The target was a bacterial EVE domain-containing protein.

Target sequence: MNYWLIKSDPEDYGWEHLVKDKKTNWTGVRNFAARNHLKQMKAGDLVLFYHSQKTQAIVGISKVTKEFFKDPTSDDDTWGAVEIQAVKSFKQPVTLKEVKADKELQTFPLVRISRLSVMPVTETEFWKILEMGETRI

Starting nanobody, numbered sequentially along the chain: QVKLQESGGGLVQPGGSLRLSCASSVPIVFFNVVGWYRQAPGKQRELVAGIFRGGSTKYADSVKGRFTISRDDAKNTVFLQMNSLTTEDTAVYYCNAGIYNPDAKEDYWGQGTQVTVSS

Structure prediction before any mutation:
Amino acid sequence: MNYWLIKSDPEDYGWEHLVKDKKTNWTGVRNFAARNHLKQMKAGDLVLFYHSQKTQAIVGISKVTKEFFKDPTSDDDTWGAVEIQAVKSFKQPVTLKEVKADKELQTFPLVRISRLSVMPVTETEFWKILEMGETRI
Amino acid sequence: QVKLQESGGGLVQPGGSLRLSCASSVPIVFFNVVGWYRQAPGKQRELVAGIFRGGSTKYADSVKGRFTISRDDAKNTVFLQMNSLTTEDTAVYYCNAGIYNPDAKEDYWGQGTQVTVSS
Repeated sequence: MNYWLIKSDPEDYGWEHLVKDKKTNWTGVRNFAARNHLKQMKAGDLVLFYHSQKTQAIVGISKVTKEFFKDPTSDDDTWGAVEIQAVKSFKQPVTLKEVKADKELQTFPLVRISRLSVMPVTETEFWKILEMGETRI
Repeated sequence: QVKLQESGGGLVQPGGSLRLSCASSVPIVFFNVVGWYRQAPGKQRELVAGIFRGGSTKYADSVKGRFTISRDDAKNTVFLQMNSLTTEDTAVYYCNAGIYNPDAKEDYWGQGTQVTVSS
């Protein structure tokens, strides 16, 4: 089981949209590092949902339900997508500020790489973040 | 390549109805939102209605209660039913499909279809 984080602007497509939709195809990834992380995702992997822009917080947990496939919205075969499903809302959002302040999360890509939209999360980082969010699965 | 083709525009009397269609070369469920914008002469293009991939909808205040957006996923088509039309609804109506991701904000546009409301 692997763990990941994806970013989205809540004004474009937020956690509440995913909860209503239940599932979505995660299209529109156009960065090579992010695309390579999508390629490594397996069905059942857990994916933290991060609200970018003004909110800047981890707000929910999703899971991969369909592994990497060609993104049909791109003319180029380079880009792909996965399908994710909402699993659980965080009881307490975990802000980027809180993540940056935590000594155990200093090497987490969310802290270190501002323009990366899909990133790996270690097992230790994942459970720490759930603890900070007062959330159980 | 993403292609959007509008149809259903035309001339209509005040109080009348029209139904616009937008056929997509890509299934609608792969876009974050598909919808309709309009541009009247001398005005900026404005959102009219949108439908998100999960089925929820959004409307400009000026059209609420009169316009209904819907889709047929099997036909890759989005519809705008326009009722109780007024001269203020005269515009070119554009289909738009959006991909909104932190990596890219991509909009695909049709060529537009003219709607003219005139007595």

All structures and binding effects described here were predicted by computation, not measured in a laboratory.

## Variant 1: F52K, R53K

In the binder's CDR2, F52 grazed target D12 and H17, while R53 hydrogen-bonded to target T24, T27 and the N25 backbone. Judged against the starting sequence, F52K with R53K conferred essentially no change in predicted binding.

K52 bonded to the backbone of target E11, and K53 kept the T24 bond and lay against target Y13. These gains may have offset the lost bonds. The starting design remained the parent sequence.

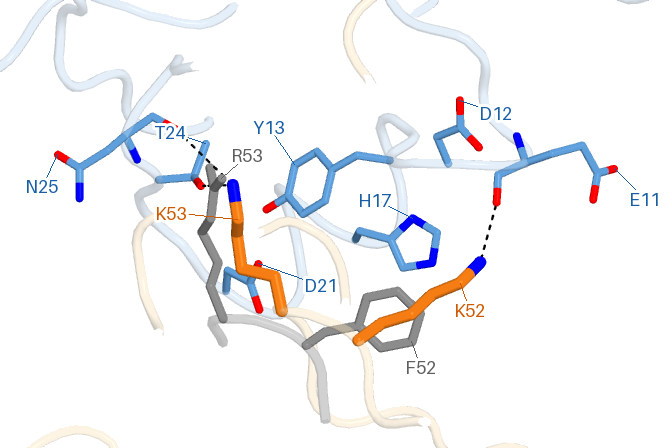
F52K and R53K near target E11, Y13 and T24, with old side chains in gray, new ones in orange and target residues in blue. These views use one predicted model apiece and draw its polar contacts as dashes; the text goes by what most predictions agree on, which may be fewer bonds.

## Variant 2: G54K

G54 in CDR2 made only faint contact with target D21. The mutation G54K worsened predicted binding severely.

No reliable complex emerged, despite the nearby acid. The loop may need glycine's small size or backbone freedom here. The mutation was dropped.

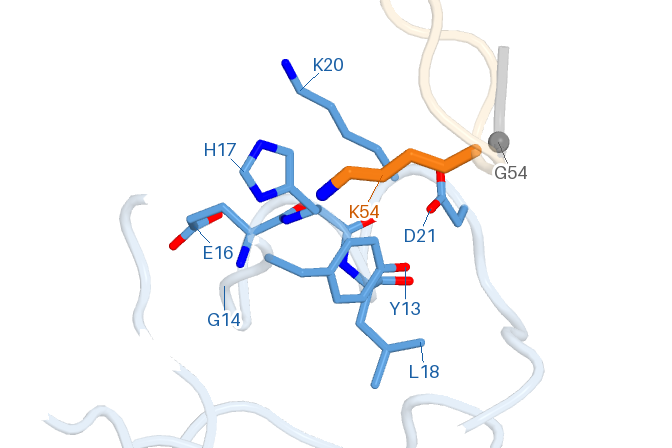
G54K laid onto the parent's pose, near target H17, K20 and D21.

## Variant 3: F30L, D103E

F30 in CDR1 rested against target N25, T27, F69 and P72. D103 in CDR3 lay against target V29 and R30 and hydrogen-bonded to S117 and the R30 and N31 backbones. The variant carrying F30L and D103E behaved in the model as a badly compromised binder.

Its placement was too uncertain to interpret, and neither mutation could be blamed separately. Both were discarded.

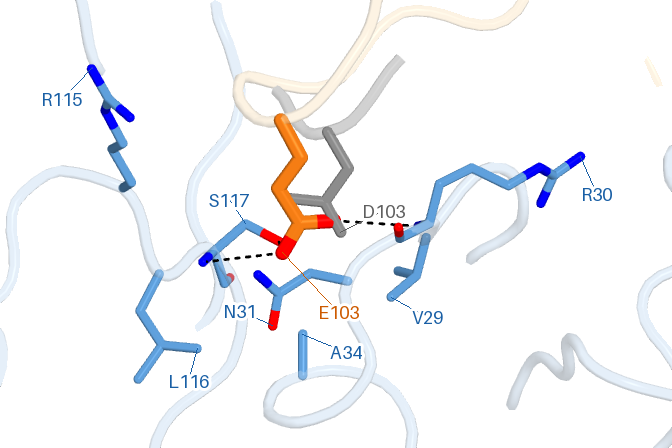
D103E beside target R30, N31 and S117.

## Variant 4: F31G

F31 in CDR1 leaned on target T73. Carrying F31G, the nanobody was predicted to be a far weaker binder than the parent sequence.

No dependable pose was found. Replacing the ring with glycine probably removed contact surface and may also have loosened CDR1. F31 was kept.

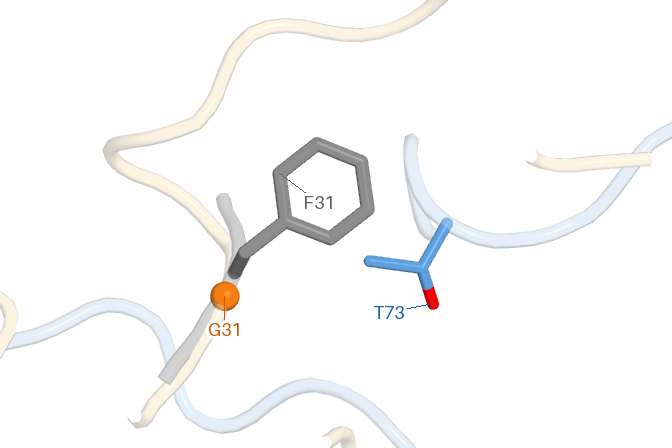
F31G beside target T73.

## Variant 5: N101F, E106R

In CDR3, N101 bonded to the backbone of target T27 and touched G28 and V29, while E106 formed a salt bridge with target R30. The variant with N101F and E106R was predicted to be affinity-preserving.

F101 settled against target Y13 and W26, and R106 paired with target D75. Binder P102 exchanged target K7 and S8 for G28 and V29. The loop apparently traded one set of contacts for a comparable one. The parent sequence stood.

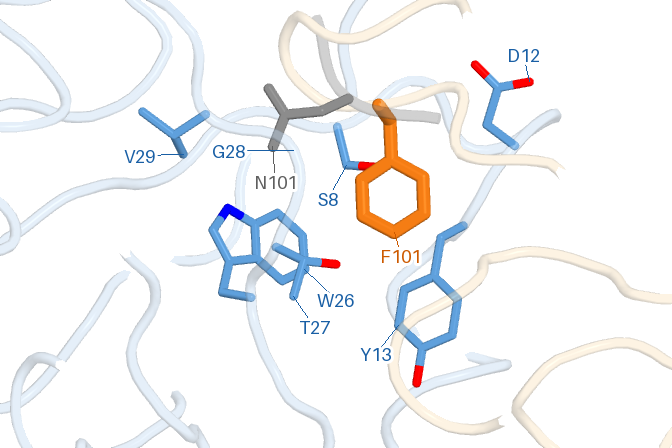
N101F among target Y13, W26, T27 and G28.

## Variant 6: R53K, P102W

Binder R53 bonded to target T24, N25 and T27, and P102 in CDR3 sat against target K7, S8 and S117. Judged against the parent sequence, R53K with P102W conferred improved predicted binding.

K53 kept the bonds to T24 and N25, lost T27 and reached target Y13. W102 contacted target K7, R115 and S117. A broad indole ring suits the long, cationic side chains of lysine and arginine, which may explain the gain, although P102W was not tested alone. Both mutations entered the parent sequence.

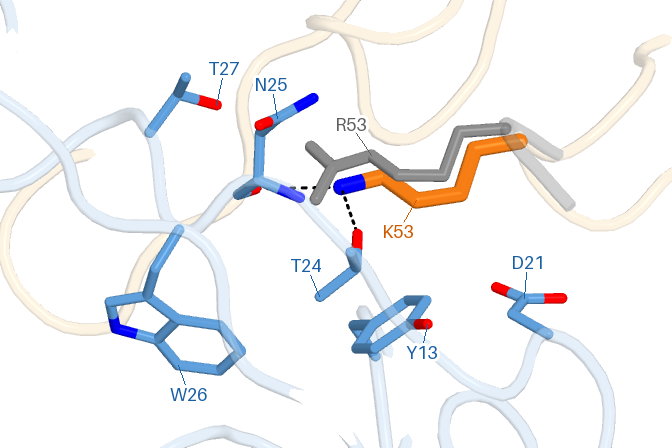
R53K near target Y13, T24, N25 and T27.

## Variant 7: D103W

Binder D103 held hydrogen bonds to target S117 and the backbones of R30 and N31. The mutation D103W worsened modelled binding.

W103 lay against target R115 in a shifted pose. CDR2 gained contacts with target D12 and H17, but binder N101 lost its bond to target T27. Added bulk seemingly could not replace a small carboxylate accepting hydrogen bonds from the target loop. D103 stayed.

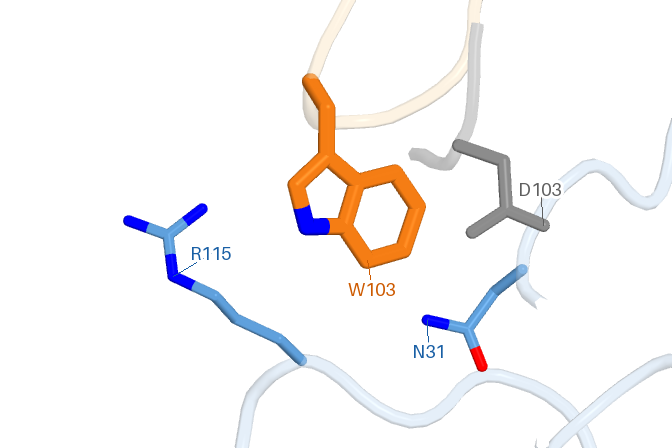
D103W near target N31 and R115, with the parent laid onto the new pose.

## Variant 8: F30Y, S56G

Binder F30 covered target N25, T27, F69 and P72, and S56 in CDR2 just brushed target K20. The variant with F30Y and S56G behaved as a compromised binder in the prediction.

Y30 and G56 made the same contacts as their predecessors, so the contacts did not explain the loss. Neither mutation was retained.

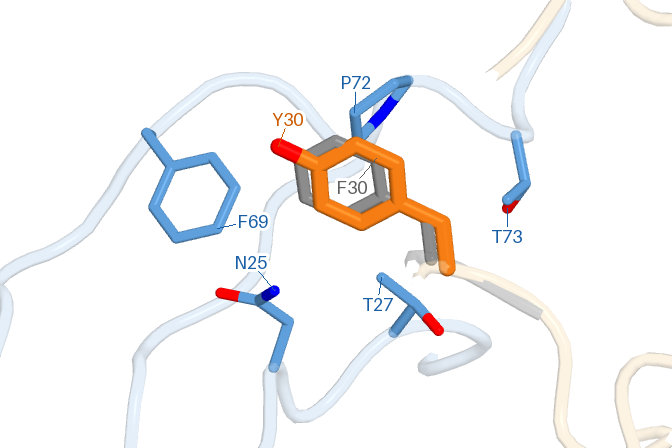
F30Y against target N25, T27, F69 and P72.

## Variant 9: F30M, A104L

Binder F30 occupied that same patch, its backbone bonded to target T27, and A104 in CDR3 touched target R30. Carrying F30M and A104L, the nanobody was expected to bind more strongly than the parent sequence.

M30 preserved the ring's contacts, and L104 reached target G28 as well as R30. Binder K105 gained packing against target D12, while binder E106 lost its salt bridge to R30. Flexible methionine may have fitted the patch better, or leucine may have buried more surface. Both were carried forward.

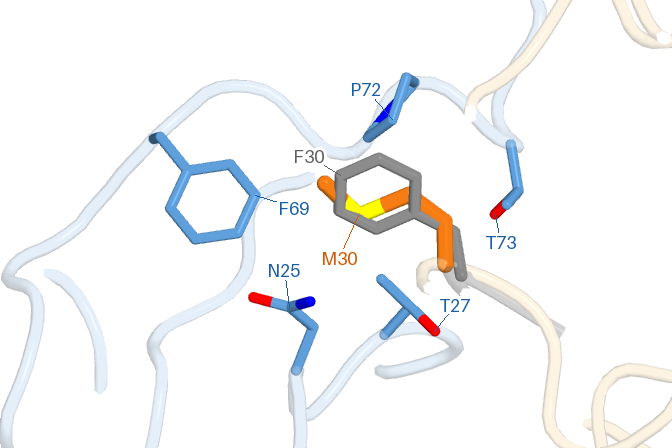
F30M against target N25, T27, F69 and P72.

## Variant 10: Y108I

Y108, at the end of CDR3, hydrogen-bonded to the backbone of target T73. Variant Y108I was computed to be affinity-enhancing.

I108 made no lasting contact with the target, and binder L104 lost touch with target G28. The contacts left the gain unexplained, though an effect on the shape of CDR3 was possible. Y108I joined the parent sequence.

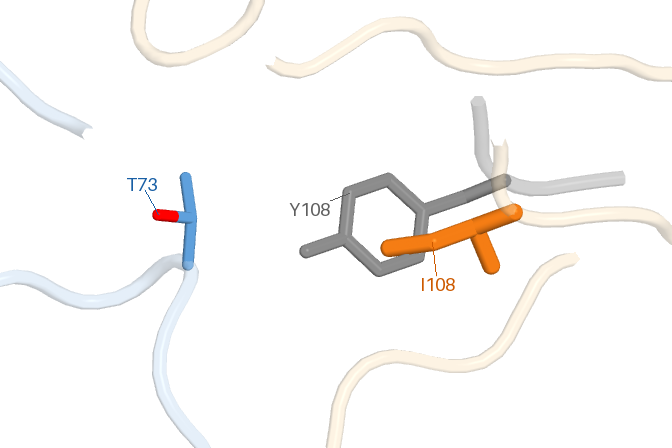
Y108I near target T73.

## Variant 11: M30F, G54S

Binder M30 lay against target N25, F69 and P72, and binder G54 skimmed target D21. Judged against the parent sequence, M30F with G54S conferred greatly diminished predicted binding.

F30 matched methionine's contacts, and S54 pressed against D21. Binder K53 lost target Y13, although CDR3 gained contacts. As with G54K, a side chain at position 54 may have disturbed CDR2, but M30F could have contributed. Both were dropped.

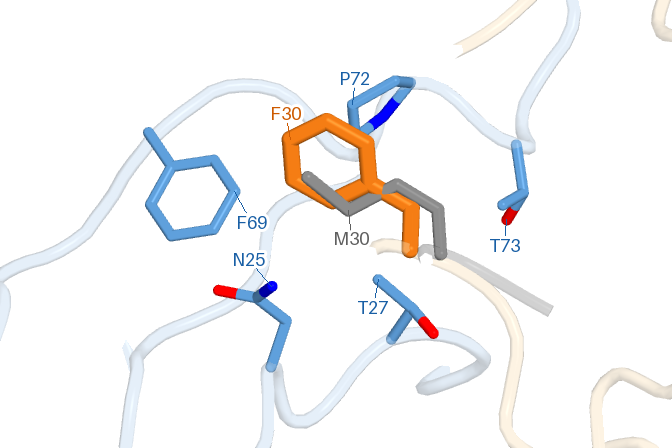
M30F beside target N25, F69 and P72.

## Variant 12: D103E, L104D

Binder D103 bonded to target R30, N31 and S117, and binder L104 rested on R30. Together, D103E and L104D sharply worsened computed binding.

E103 moved to target R115, L116 and S117, bonding to the S117 backbone, while D104 scarcely reached R30 and N31. Binder N101 lost its bond to target T27. Glutamate may have been too long for the aspartate site, and losing leucine's packing may have added to the cost. The parent sequence was unchanged.

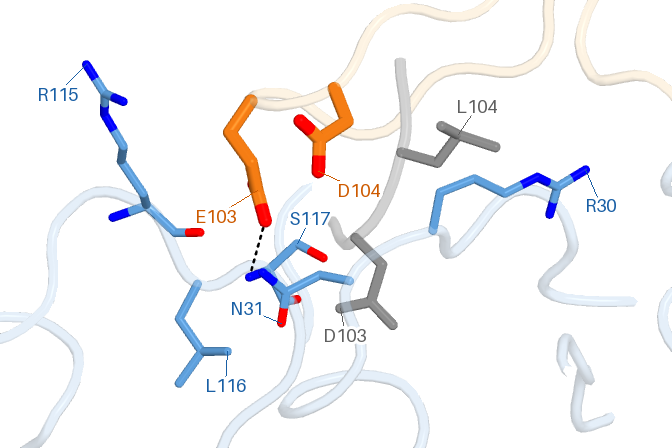
D103E and L104D near target R30, N31, R115 and S117, with the parent laid onto the new pose.

## Variant 13: M30F, S56L

Binder M30 contacted target N25, F69 and P72, and binder S56 lightly touched target K20. The variant with M30F and S56L was modelled as a compromised binder.

F30 kept the same partners and L56 rested against K20, so the contacts offered no clear cause. Both variants restoring F30 had lost ground, suggesting a preference for methionine without isolating it. Neither mutation was adopted.

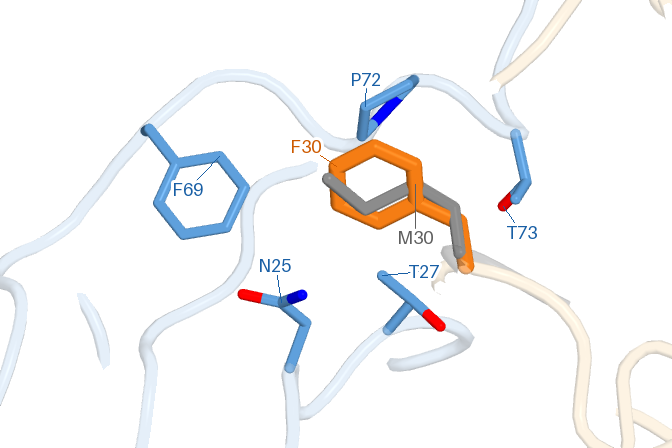
M30F with target N25, T27, F69, P72 and T73.

## Variant 14: N32I, D103L

N32 in CDR1 made marginal contact with target D12 and Y13, while binder D103 bonded to target R30, N31 and S117. Carrying N32I and D103L, the nanobody was predicted to bind far more weakly than the parent sequence.

It could not be placed reliably. Leucine is close to aspartate in size but cannot form its side-chain hydrogen bonds, a plausible cause that could not be separated from N32I. Both were discarded.

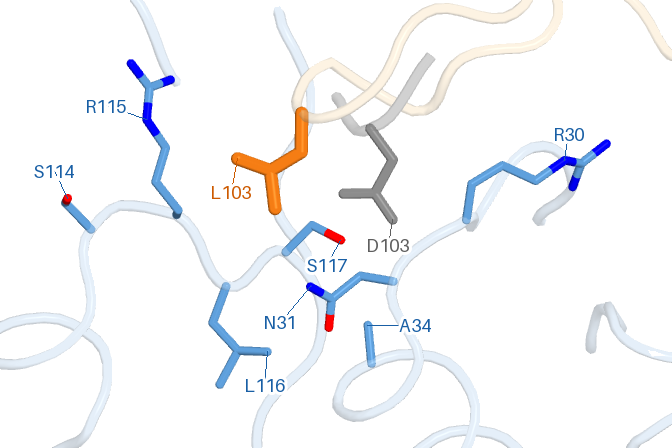
D103L near target R30, N31, R115 and S117.

## Variant 15: I99L, N101D

In CDR3, I99 touched target T73, and N101 bonded to the target T27 backbone beside G28 and V29. The variant with I99L and N101D was computed to be affinity-preserving.

L99 kept T73, but the pose shifted. D101 now bonded to target S117 and the R30 and N31 backbones, while binder D103 lost its V29 contact and R30 bond. One aspartate appeared to stand in for the other, suggesting that this site favored the chemistry from either position. The parent sequence was retained.

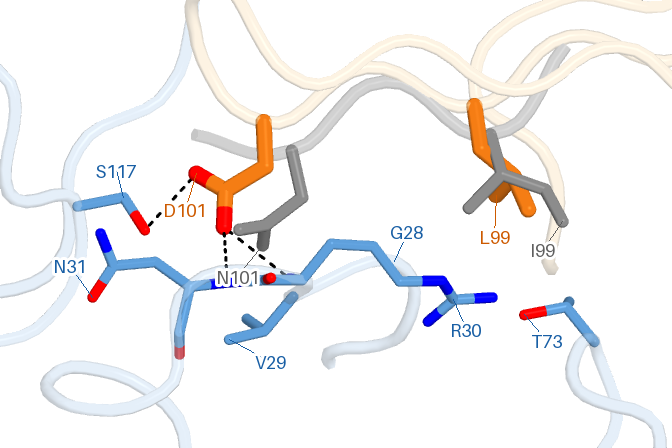
I99L and N101D near target R30, N31, T73 and S117, with the parent laid onto the new pose.

## Variant 16: I99N, W102H

Binder I99 leaned on target T73, and binder W102 on target K7, R115 and S117. Judged against the parent sequence, I99N with W102H conferred much poorer predicted binding.

N99 bonded to T73 and touched target G28. H102 kept K7 and bonded to target S52, but left R115 and S117. Binder N101 and D103 both lost contact with target V29. The new hydrogen bonds probably did not repay the lost packing. Neither mutation was kept.

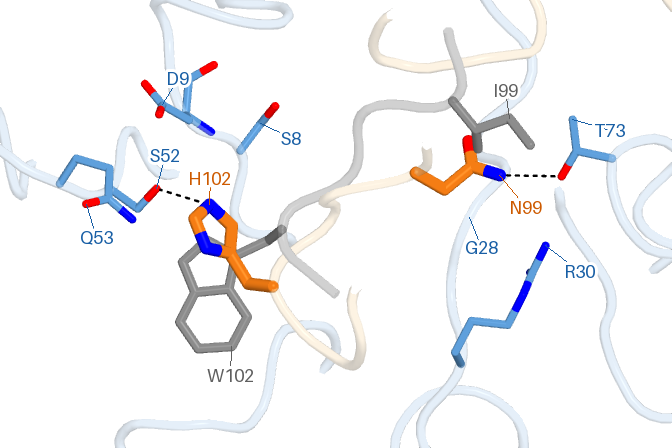
I99N and W102H near target G28, S52 and T73.

## Variant 17: G54V, D103P

Binder G54 sat at the edge of target D21, and binder D103 bonded to target R30, N31 and S117. The pair G54V and D103P worsened predicted binding drastically.

No trustworthy pose resulted. Valine may have strained CDR2, while proline removed the carboxylate and could have distorted CDR3. Both were rejected.

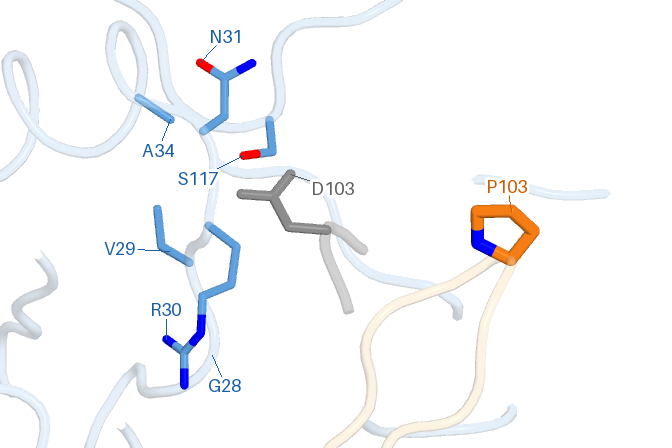
D103P laid onto the parent's pose, near target V29, R30, N31 and S117.

## Best design

Variant 10 was the best overall, carrying F30M, R53K, P102W, A104L and Y108I. It was predicted to bind far better than the starting nanobody, and its interface was modelled with confidence.

Final sequence: QVKLQESGGGLVQPGGSLRLSCASSVPIVMFNVVGWYRQAPGKQRELVAGIFKGGSTKYADSVKGRFTISRDDAKNTVFLQMNSLTTEDTAVYYCNAGIYNWDLKEDIWGQGTQVTVSS

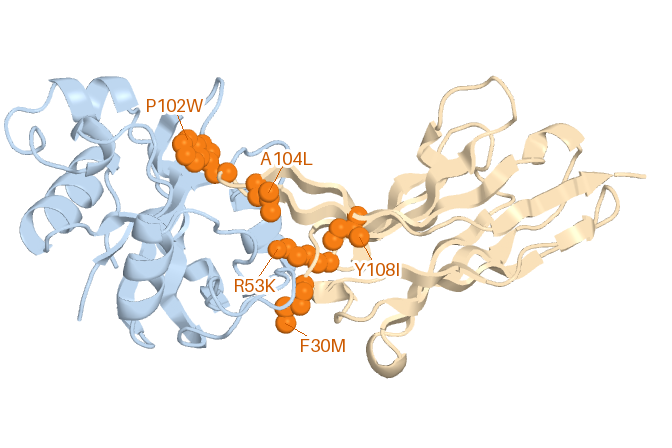
The final complex, with the target in pale blue, the binder in pale orange and the side chains that differ from the start as orange spheres.

## What the predictions favored

In CDR3, the predictions favored an aspartate, here D103, bonded to target S117 and the R30 and N31 backbones. Around it, the best design placed a large aromatic, W102, against target K7 and R115, and a nonpolar L104 against target R30, though each arrived alongside another mutation. Aliphatic side chains at binder position 99 suited target T73. Position 101 tolerated change in paired mutations, and isoleucine was preferred to tyrosine at 108 despite making no steady contact.

In the other loops, the favored combination had M30 on the target's N25, F69 and P72 patch, an aromatic F31 against target T73, a hydrogen-bond donor such as K53 at target T24 and N25, and glycine at 54.

The changes to avoid were replacing binder D103, even with glutamate, giving position 54 a side chain, stripping F31 to glycine, and making positions 99 and 102 more polar together. Every variant that did one of these was predicted to bind worse, even when it gained contacts elsewhere.